# Design review: a nanobody against bacterial acyl carrier protein

The nanobody covered a largely helical face of bacterial acyl carrier protein, where exposed phenylalanine and isoleucine side chains lay among acidic residues and neighbouring loops. All structures and binding effects described here were computed, not measured.

Target sequence: MKEIILSILLSIRPEAEFKQSVNFLEDGYLDSFDIIILVSELEKEFNILIPGEQVSPENFMNISTIVSLLDSLINK

Starting nanobody: QVQLVESGGGLVQAGDSLRLSCAASGRTSGILPAAWFRQAPGKEREFVAAIRWSGGETYYADSVRGRFTISKDNAKNTVNLRMNSLKSEDTAIYYCAAIANTDGSSSSAENFLYYWGQGTQVTVSS

Folding the sequences together gives this model.
Amino acid sequence: MKEIILSILLSIRPEAEFKQSVNFLEDGYLDSFDIIILVSELEKEFNILIPGEQVSPENFMNISTIVSLLDSLINK
Amino acid sequence: QVQLVESGGGLVQAGDSLRLSCAASGRTSGILPAAWFRQAPGKEREFVAAIRWSGGETYYADSVRGRFTISKDNAKNTVNLRMNSLKSEDTAIYYCAAIANTDGSSSSAENFLYYWGQGTQVTVSS
Repeated sequence: MKEIILSILLSIRPEAEFKQSVNFLEDGYLDSFDIIILVSELEKEFNILIPGEQVSPENFMNISTIVSLLDSLINK
Repeated sequence: QVQLVESGGGLVQAGDSLRLSCAASGRTSGILPAAWFRQAPGKEREFVAAIRWSGGETYYADSVRGRFTISKDNAKNTVNLRMNSLKSEDTAIYYCAAIANTDGSSSSAENFLYYWGQGTQVTVSS
């Protein structure tokens, strides 16, 4: 799962060091346009719907938080 | 309060073109429409297209790439979706979307506000 998420992140921002980042948004790696793309690509890849209310900085700030969000949506 | 307003929907024939438009009403500082989604009857909402206001980078769903064009109008602060070669499977309610930080000019990501319009119906008959 983490490798797939990293691959999607690098397709959006190939120069960003996502693995080492605790907070993508504070580090300036992603903006609101990038988040829209990221949500769309995650929904397609994992065949899920991410509710708009869960599109939040807390859920999308690093790879670990994204994994937690996806696990909750898939295992539901 | 910010509201996104879509316009330009309607009933057309397969092969026709339509142009959708989206504008923010109310206090619009830092809030720009940036994306289109759609929802067909009995289906979940799906992504259609997005545009970055800085530099104009675009991104499209595979199902519409080459047929739809997202663009922006800097004078009106609007986002448009030109839909060419329409098919019956393009029939849906089309929603405009934006993500904005409403607490100032900071680019920090403390809070996202995910704004959606009410939608505009596009119906493509064969």

Numbering runs sequentially along each chain and follows no antibody scheme. Each mutant was made from the best design so far and compared with it.

## CDR3 and CDR2 around the target helix

The first mutant combined p.Ser29Asp in CDR1 with p.Ala109Leu in CDR3. Binder Ser29 had no lasting contact, and Ala109 grazed target Pro57. Given this pair, the model expected improved binding, and both substitutions were carried forward. Leu109 lay against target Asp31 and Ser32, while Asp29 stayed out of contact. The longer leucine plausibly buried more surface, though neither change was tested alone.

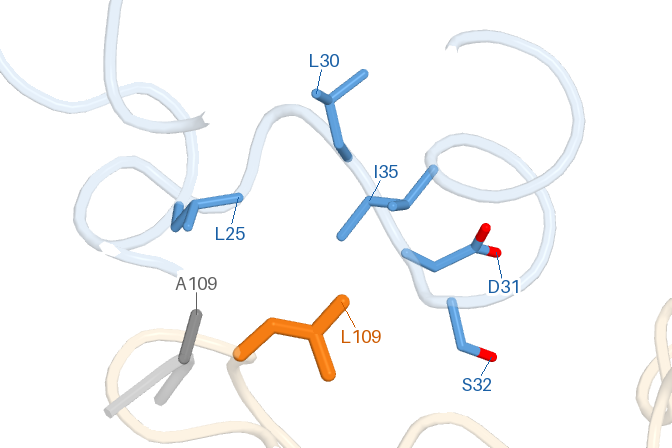
The p.Ala109Leu site, with the old side chain gray, the new one orange, and target residues including Leu30, Asp31 and Ser32 blue. Each close-up shows one of several predicted models, with close polar atoms joined by dashes; only those that persist from model to model count as bonds in the text.

Next, p.Glu57Asp in CDR2 was paired with p.Tyr114Leu in CDR3, replacing residues that touched target Phe33 and Val55, respectively. The target was predicted to find this an essentially unchanged partner, and it was set aside. Both contacts survived, perhaps explaining the tolerance. Leu114 added a backbone hydrogen bond with target Gly52, and binder Leu113 reached target Glu53, without evident benefit.

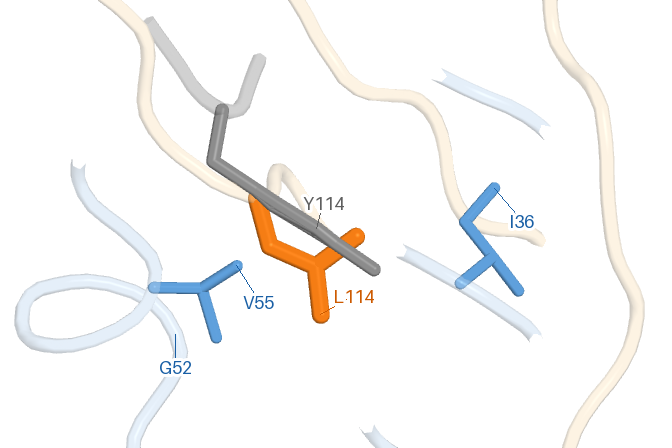
The p.Tyr114Leu substitution beside target Ile36, Gly52 and Val55.

In CDR2, p.Ala50Ile enlarged a residue that sat against target Phe33. The computed verdict was detrimental, so alanine stayed. Ile50 reached target Ile36 as well as Phe33, but its bulky, branched side chain may have crowded this close approach to the helix.

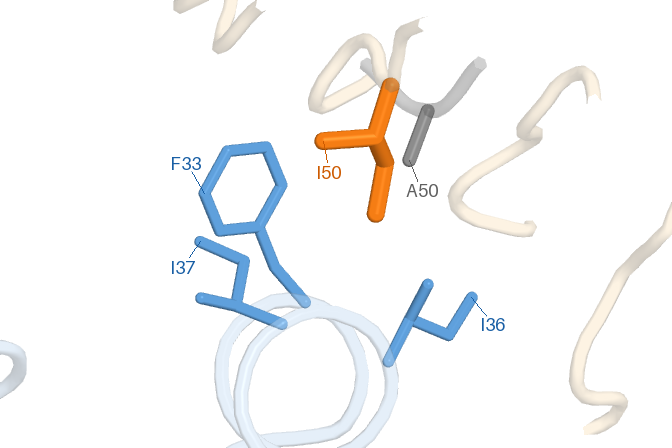
The p.Ala50Ile substitution with target Phe33, Ile36 and Ile37.

The p.Tyr114Leu substitution was then made alone, removing the ring that rested on target Val55. The model expected about the same binding, and the change was not kept. Leu114 touched target Gly52 and Val55, suggesting that an aliphatic side chain could cover this patch about as well as an aromatic one.

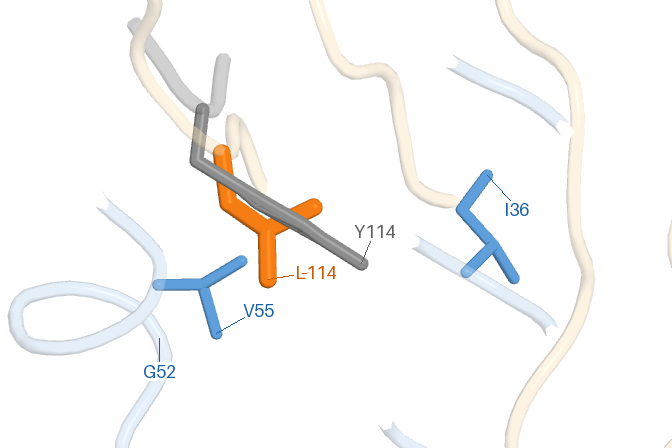
Target Ile36, Gly52 and Val55 around p.Tyr114Leu.

Another mutant joined p.Ile51Thr in CDR2 to p.Leu109Tyr. Binder Ile51 skimmed target Phe33, while Leu109 covered target Asp31 and Ser32. The prediction was a looser partner, and the pair was dropped. Thr51 still skimmed Phe33, but Tyr109 made only glancing contact with target Leu25 and Pro57. The ring may have fitted the leucine's place poorly, although the threonine could also have contributed.

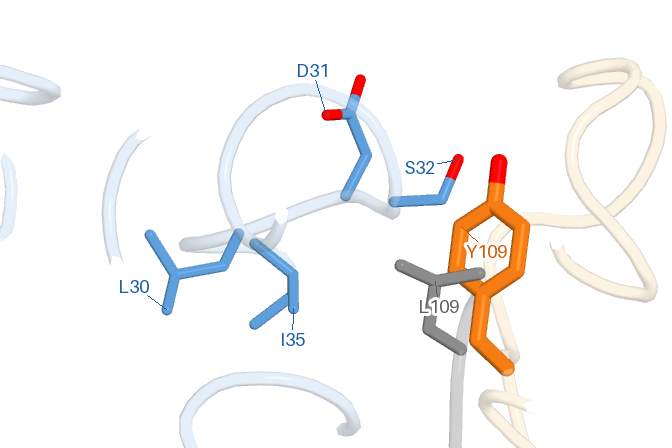
The p.Leu109Tyr substitution near target Leu30, Asp31, Ser32 and Ile35.

Two CDR3 substitutions, p.Ile99Gln and p.Phe112Leu, came together. Binder Ile99 met target Ser32, Ile35 and Ile36, and Phe112 nestled among target Leu25, Val55, Ser56 and Pro57. The modelled verdict was unfavourable, and neither was retained. Gln99 lost Ile35, and Leu112 touched only that residue. Placing a polar amide against hydrophobic surface and removing a broad ring could each have been costly.

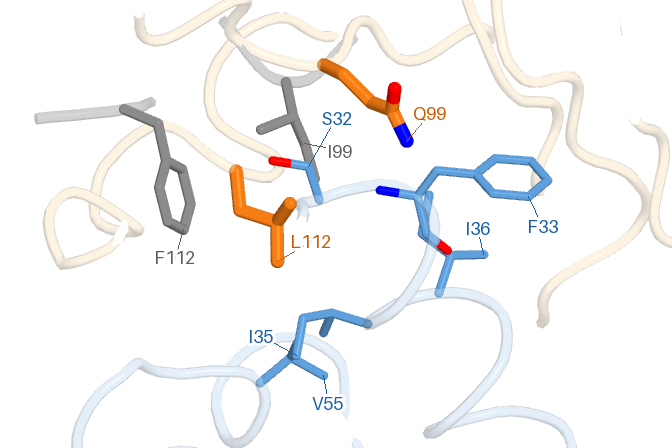
The p.Phe112Leu and p.Ile99Gln substitutions near target Ser32, Ile35, Ile36 and Val55, with the old binder laid onto the new pose.

In CDR2, p.Arg52Met replaced an arginine that formed salt bridges with target Asp31 and Asp34, leaned on Phe33 and lay near the like charge of target Arg13. The model expected greatly diminished binding, so arginine remained. The mutant could not be placed reliably on the target. In this version of the binder, the paired salt bridges probably provided an anchor that neutral methionine could not.

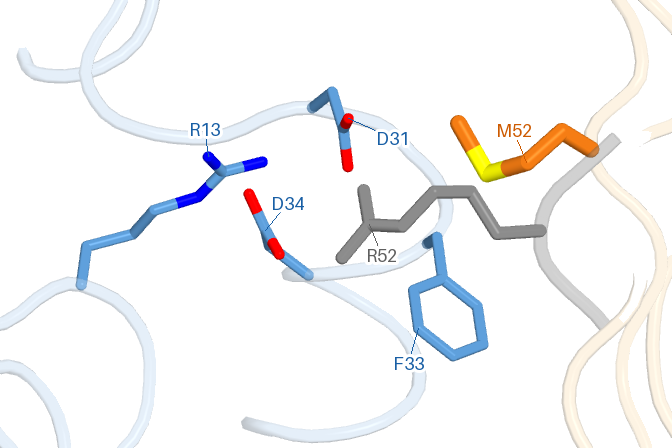
The p.Arg52Met substitution with target Arg13, Asp31, Phe33 and Asp34.

## The Gly52 to Pro57 stretch and the helix flank

In CDR3, p.Leu113Gln was combined with p.Tyr114Leu. Binder Leu113 had no consistent contact, and Tyr114 rested on target Val55. The target was predicted to find this a far tighter partner, and it became the best design so far. Gln113 lay against target Glu53, while Leu114 touched Gly52 and Val55 and formed a backbone hydrogen bond with Gly52. Framework Phe37 took over contact with target Ile36 from binder Phe47. Because p.Tyr114Leu alone had been neutral, the glutamine appeared to matter, either by itself or together with the leucine. Its amide may have suited the acidic neighbour better than a hydrocarbon did.

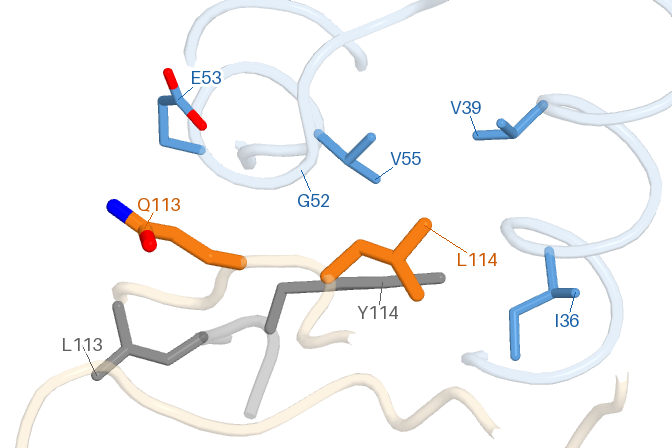
The p.Leu113Gln and p.Tyr114Leu substitutions facing target Val39, Gly52, Glu53 and Val55.

The p.Tyr59Leu substitution removed a CDR2 tyrosine that contacted target Phe33 and Ile37 and hydrogen-bonded to Glu41. It was judged detrimental in the prediction and discarded. Leu59 kept only Ile37, so the lost ring contact and hydrogen bond were the likely costs in this pose.

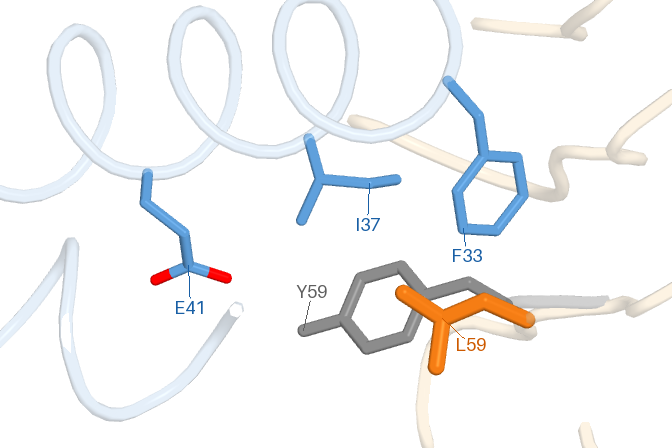
The p.Tyr59Leu substitution beside target Phe33, Ile37 and Glu41.

Made singly, p.Phe112Leu replaced the CDR3 ring spanning target Leu25, Ile35, Val55, Ser56 and Pro57. Expected binding fell sharply, and phenylalanine stayed. Leu112 lost Val55 and Ser56. Binder Gln113 also left target Glu53, and Leu114 lost its backbone bond to target Gly52. The ring therefore seemed both to fill its site and to hold the adjoining loop in place.

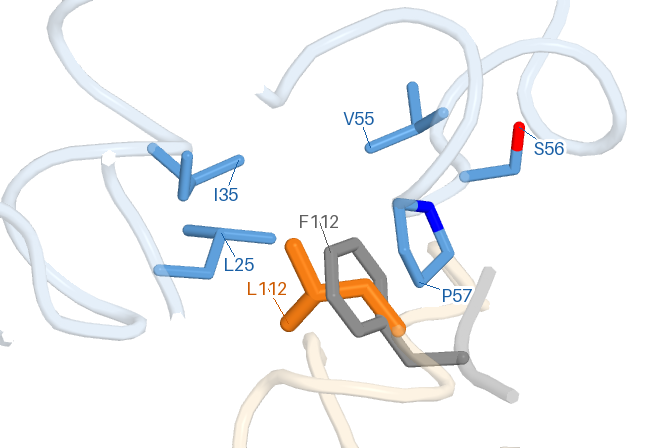
The p.Phe112Leu substitution among target Leu25, Ile35, Val55, Ser56 and Pro57.

## CDR1 and the surface around target Phe33

In CDR1, p.Pro33Val changed a proline with no persistent target contact. The result was modelled as a tighter partner and carried forward. Val33 settled against target Ser32, Phe33 and Ile36, and contacts shifted elsewhere. Framework Phe47 gained target Ile36 and Ile37, while binder Arg52 lost both its bridge to target Asp34 and its proximity to Arg13. Valine probably helped by covering hydrophobic surface, and perhaps by freeing the backbone from proline's constraint.

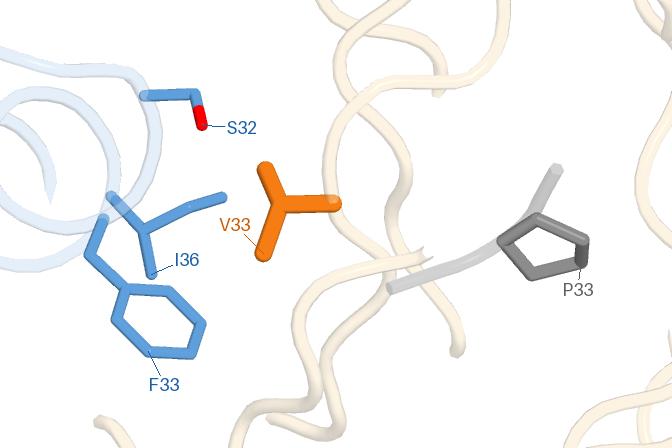
The p.Pro33Val substitution with target Ser32, Phe33 and Ile36, the old binder overlaid on the new pose.

The p.Tyr59Arg substitution revisited the CDR2 tyrosine, which by then had no stable contact. The computed effect was inconsequential, and tyrosine was kept. Arg59 only brushed target Phe33 and Asp34, forming no salt bridge. With the bond to target Glu41 already gone, this position apparently had little to lose.

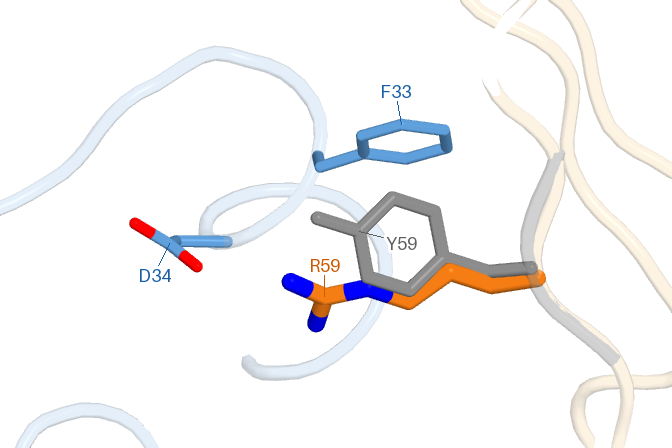
The p.Tyr59Arg substitution near target Phe33 and Asp34.

The reversion p.Val33Pro was paired with p.Asn111His in CDR3. Binder Val33 covered target Ser32, Phe33 and Ile36, whereas Asn111 grazed target Pro57. Given both changes, the model expected much weaker binding, and they were rejected. Pro33 lost the valine's contacts, His111 still grazed Pro57, and binder Arg52 regained its bridge to target Asp34. Losing valine was the likelier cause, although a cost from histidine could not be excluded.

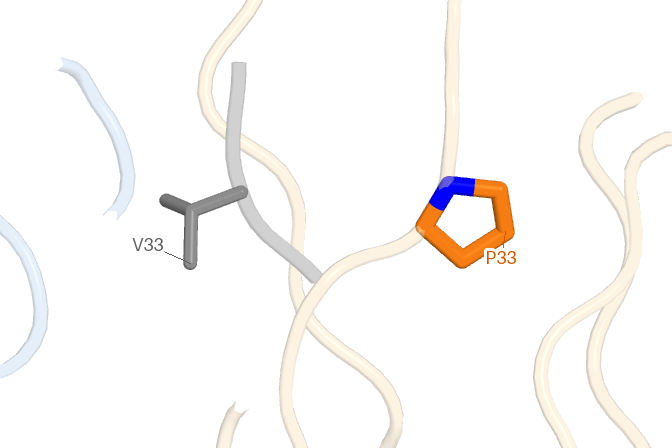
The p.Val33Pro substitution, with the old binder laid onto the new pose and no target residue near enough to draw.

## CDR3 around target Ser32 and Ile35

A further mutant carried p.Ile99Leu and p.Leu114Tyr. Binder Ile99 contacted target Ile35 and Ile36, while Leu114 touched target Gly52 and Val55 and made backbone hydrogen bonds with both. The target was predicted to find this a far looser partner, and neither change was kept. Leu99 traded Ile36 for Ser32. Tyr114 additionally reached target Ile36 and Val39 but lost both backbone bonds, and framework Phe47 lost its bond to target Ser40. Tyrosine had matched leucine earlier, so any crowding was probably specific to this pose, and the altered branching at binder position 99 may also have mattered.

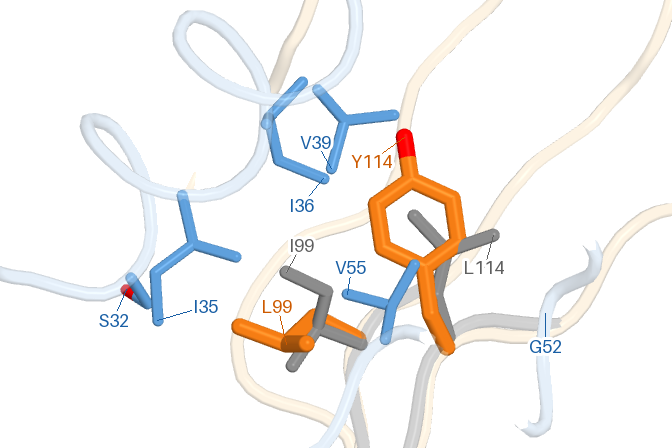
The p.Leu114Tyr and p.Ile99Leu substitutions with target Ser32, Ile35, Ile36, Val39, Gly52 and Val55.

The p.Leu109Met substitution changed a leucine by then in light contact with target Leu30, Asp31, Ser32 and Pro57. The predicted verdict was neutral, and leucine remained. Met109 rested on Asp31 and Ser32, suggesting that either medium-sized, non-aromatic side chain could serve.

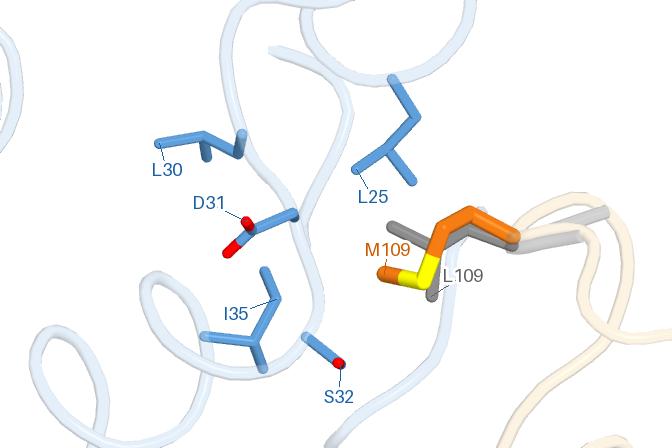
The p.Leu109Met substitution near target Leu25, Leu30, Asp31, Ser32 and Ile35.

## CDR2 opposite target Phe33

With p.Ala50Pro, the CDR2 alanine against target Phe33 was changed again. The model expected essentially unaltered binding, and alanine was retained. Pro50 touched target Phe33 and Ile36, as isoleucine had, while framework Phe47 lost target Ile36 and Ile37. Compact proline may have been easier to accommodate than isoleucine, though they were tried in different backgrounds.

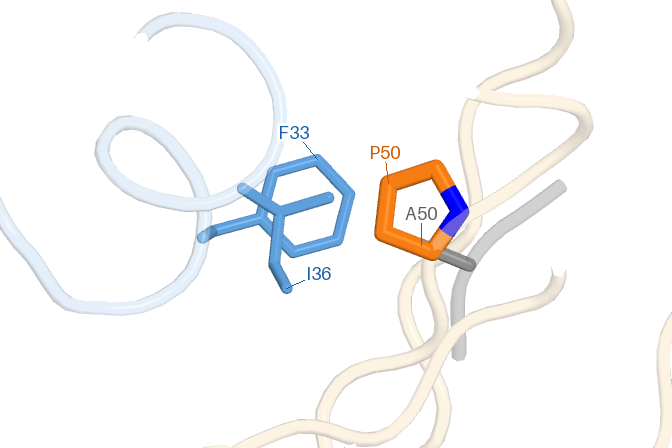
The p.Ala50Pro substitution beside target Phe33 and Ile36.

The p.Arg52Met substitution was repeated in the updated binder, where the arginine bridged to target Asp31 and leaned on Phe33. This time the prediction was a tighter partner, which became the best design so far. Met52 only skimmed target Ser32 and Phe33. Framework Phe47 gained Phe33 as binder Val33 and Glu57 lost it, and Leu114 reached target Val39. Methionine's own contacts did not explain the gain. With one salt bridge already gone and other contacts holding the binder, arginine may no longer have repaid the cost of partly burying its charge.

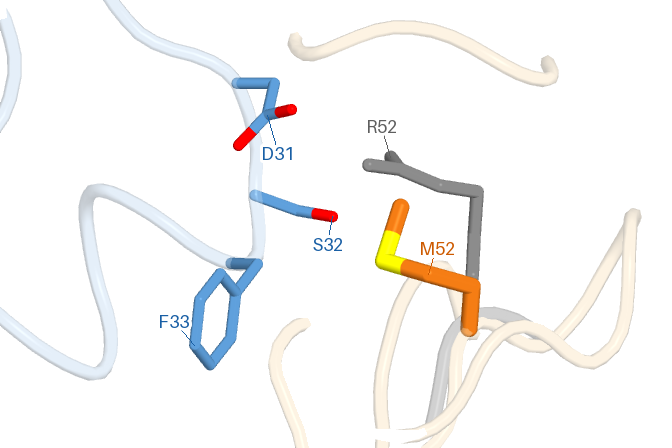
The p.Arg52Met substitution with target Asp31, Ser32 and Phe33.

The p.Met52Asn substitution put a small amide in place of the methionine that brushed target Ser32 and Phe33. The computed verdict was no appreciable difference, and methionine stayed. Asn52 made the same faint contacts, suggesting that the earlier gain came more from removing arginine than from adding methionine.

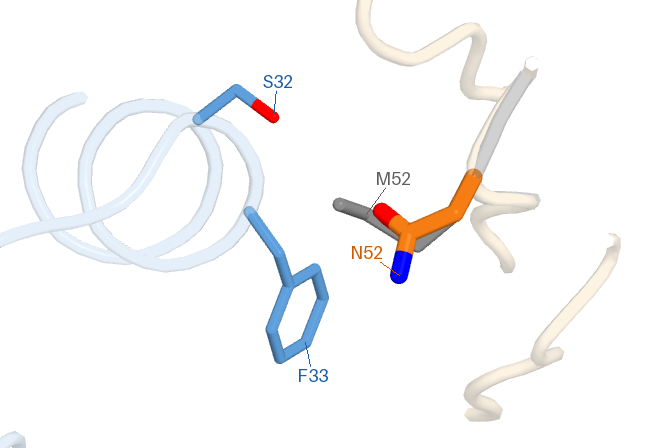
The p.Met52Asn substitution beside target Ser32 and Phe33.

## The whole interface

The best design overall carried p.Ser29Asp, p.Pro33Val, p.Arg52Met, p.Ala109Leu, p.Leu113Gln and p.Tyr114Leu. It was predicted to bind far better than the starting nanobody, with a confidently modelled interface.

Final sequence: QVQLVESGGGLVQAGDSLRLSCAASGRTDGILVAAWFRQAPGKEREFVAAIMWSGGETYYADSVRGRFTISKDNAKNTVNLRMNSLKSEDTAIYYCAAIANTDGSSSSLENFQLYWGQGTQVTVSS

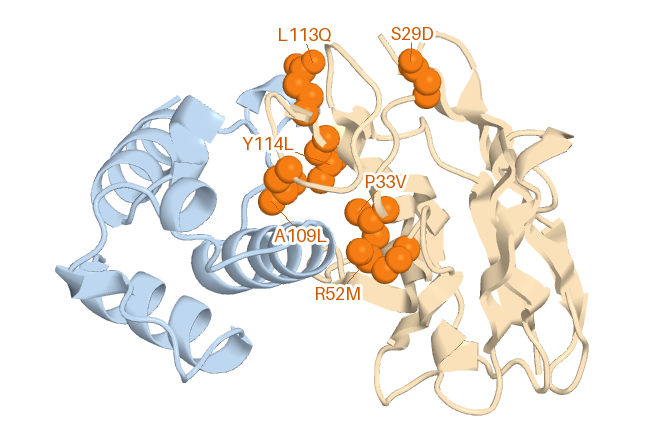
The final complex, with the target pale blue, the binder pale orange and the side chains that differ from the start as orange spheres.

The predictions favoured hydrophobic cover over target Phe33, Ile35, Ile36 and Ile37, supplied by binder Val33, Ala35, Ala50 and Ile99 together with framework Phe37 and Phe47. In CDR3, they favoured an aromatic ring at 112, leucine or methionine at 109, and polar Gln113 paired with Leu114, whose backbone bonded to target Gly52 and Val55. A salt bridge from binder Arg45 to target Glu43 and a hydrogen bond from Trp116 to the backbone of target Ile50 were also present, but were never probed.

The predictions disfavoured proline at binder position 33, isoleucine at 50 and leucine at 112. Tyrosine at 109, a return to tyrosine at 114 and replacements of Ile99 also fared poorly, though only in paired substitutions. Binder positions 52 and 59 depended on the pose: Tyr59 was preferred while it reached target Glu41, and Arg52 while it bridged both aspartates. Once CDR1 and CDR3 had gained their new contacts, the predictions favoured a neutral side chain at 52.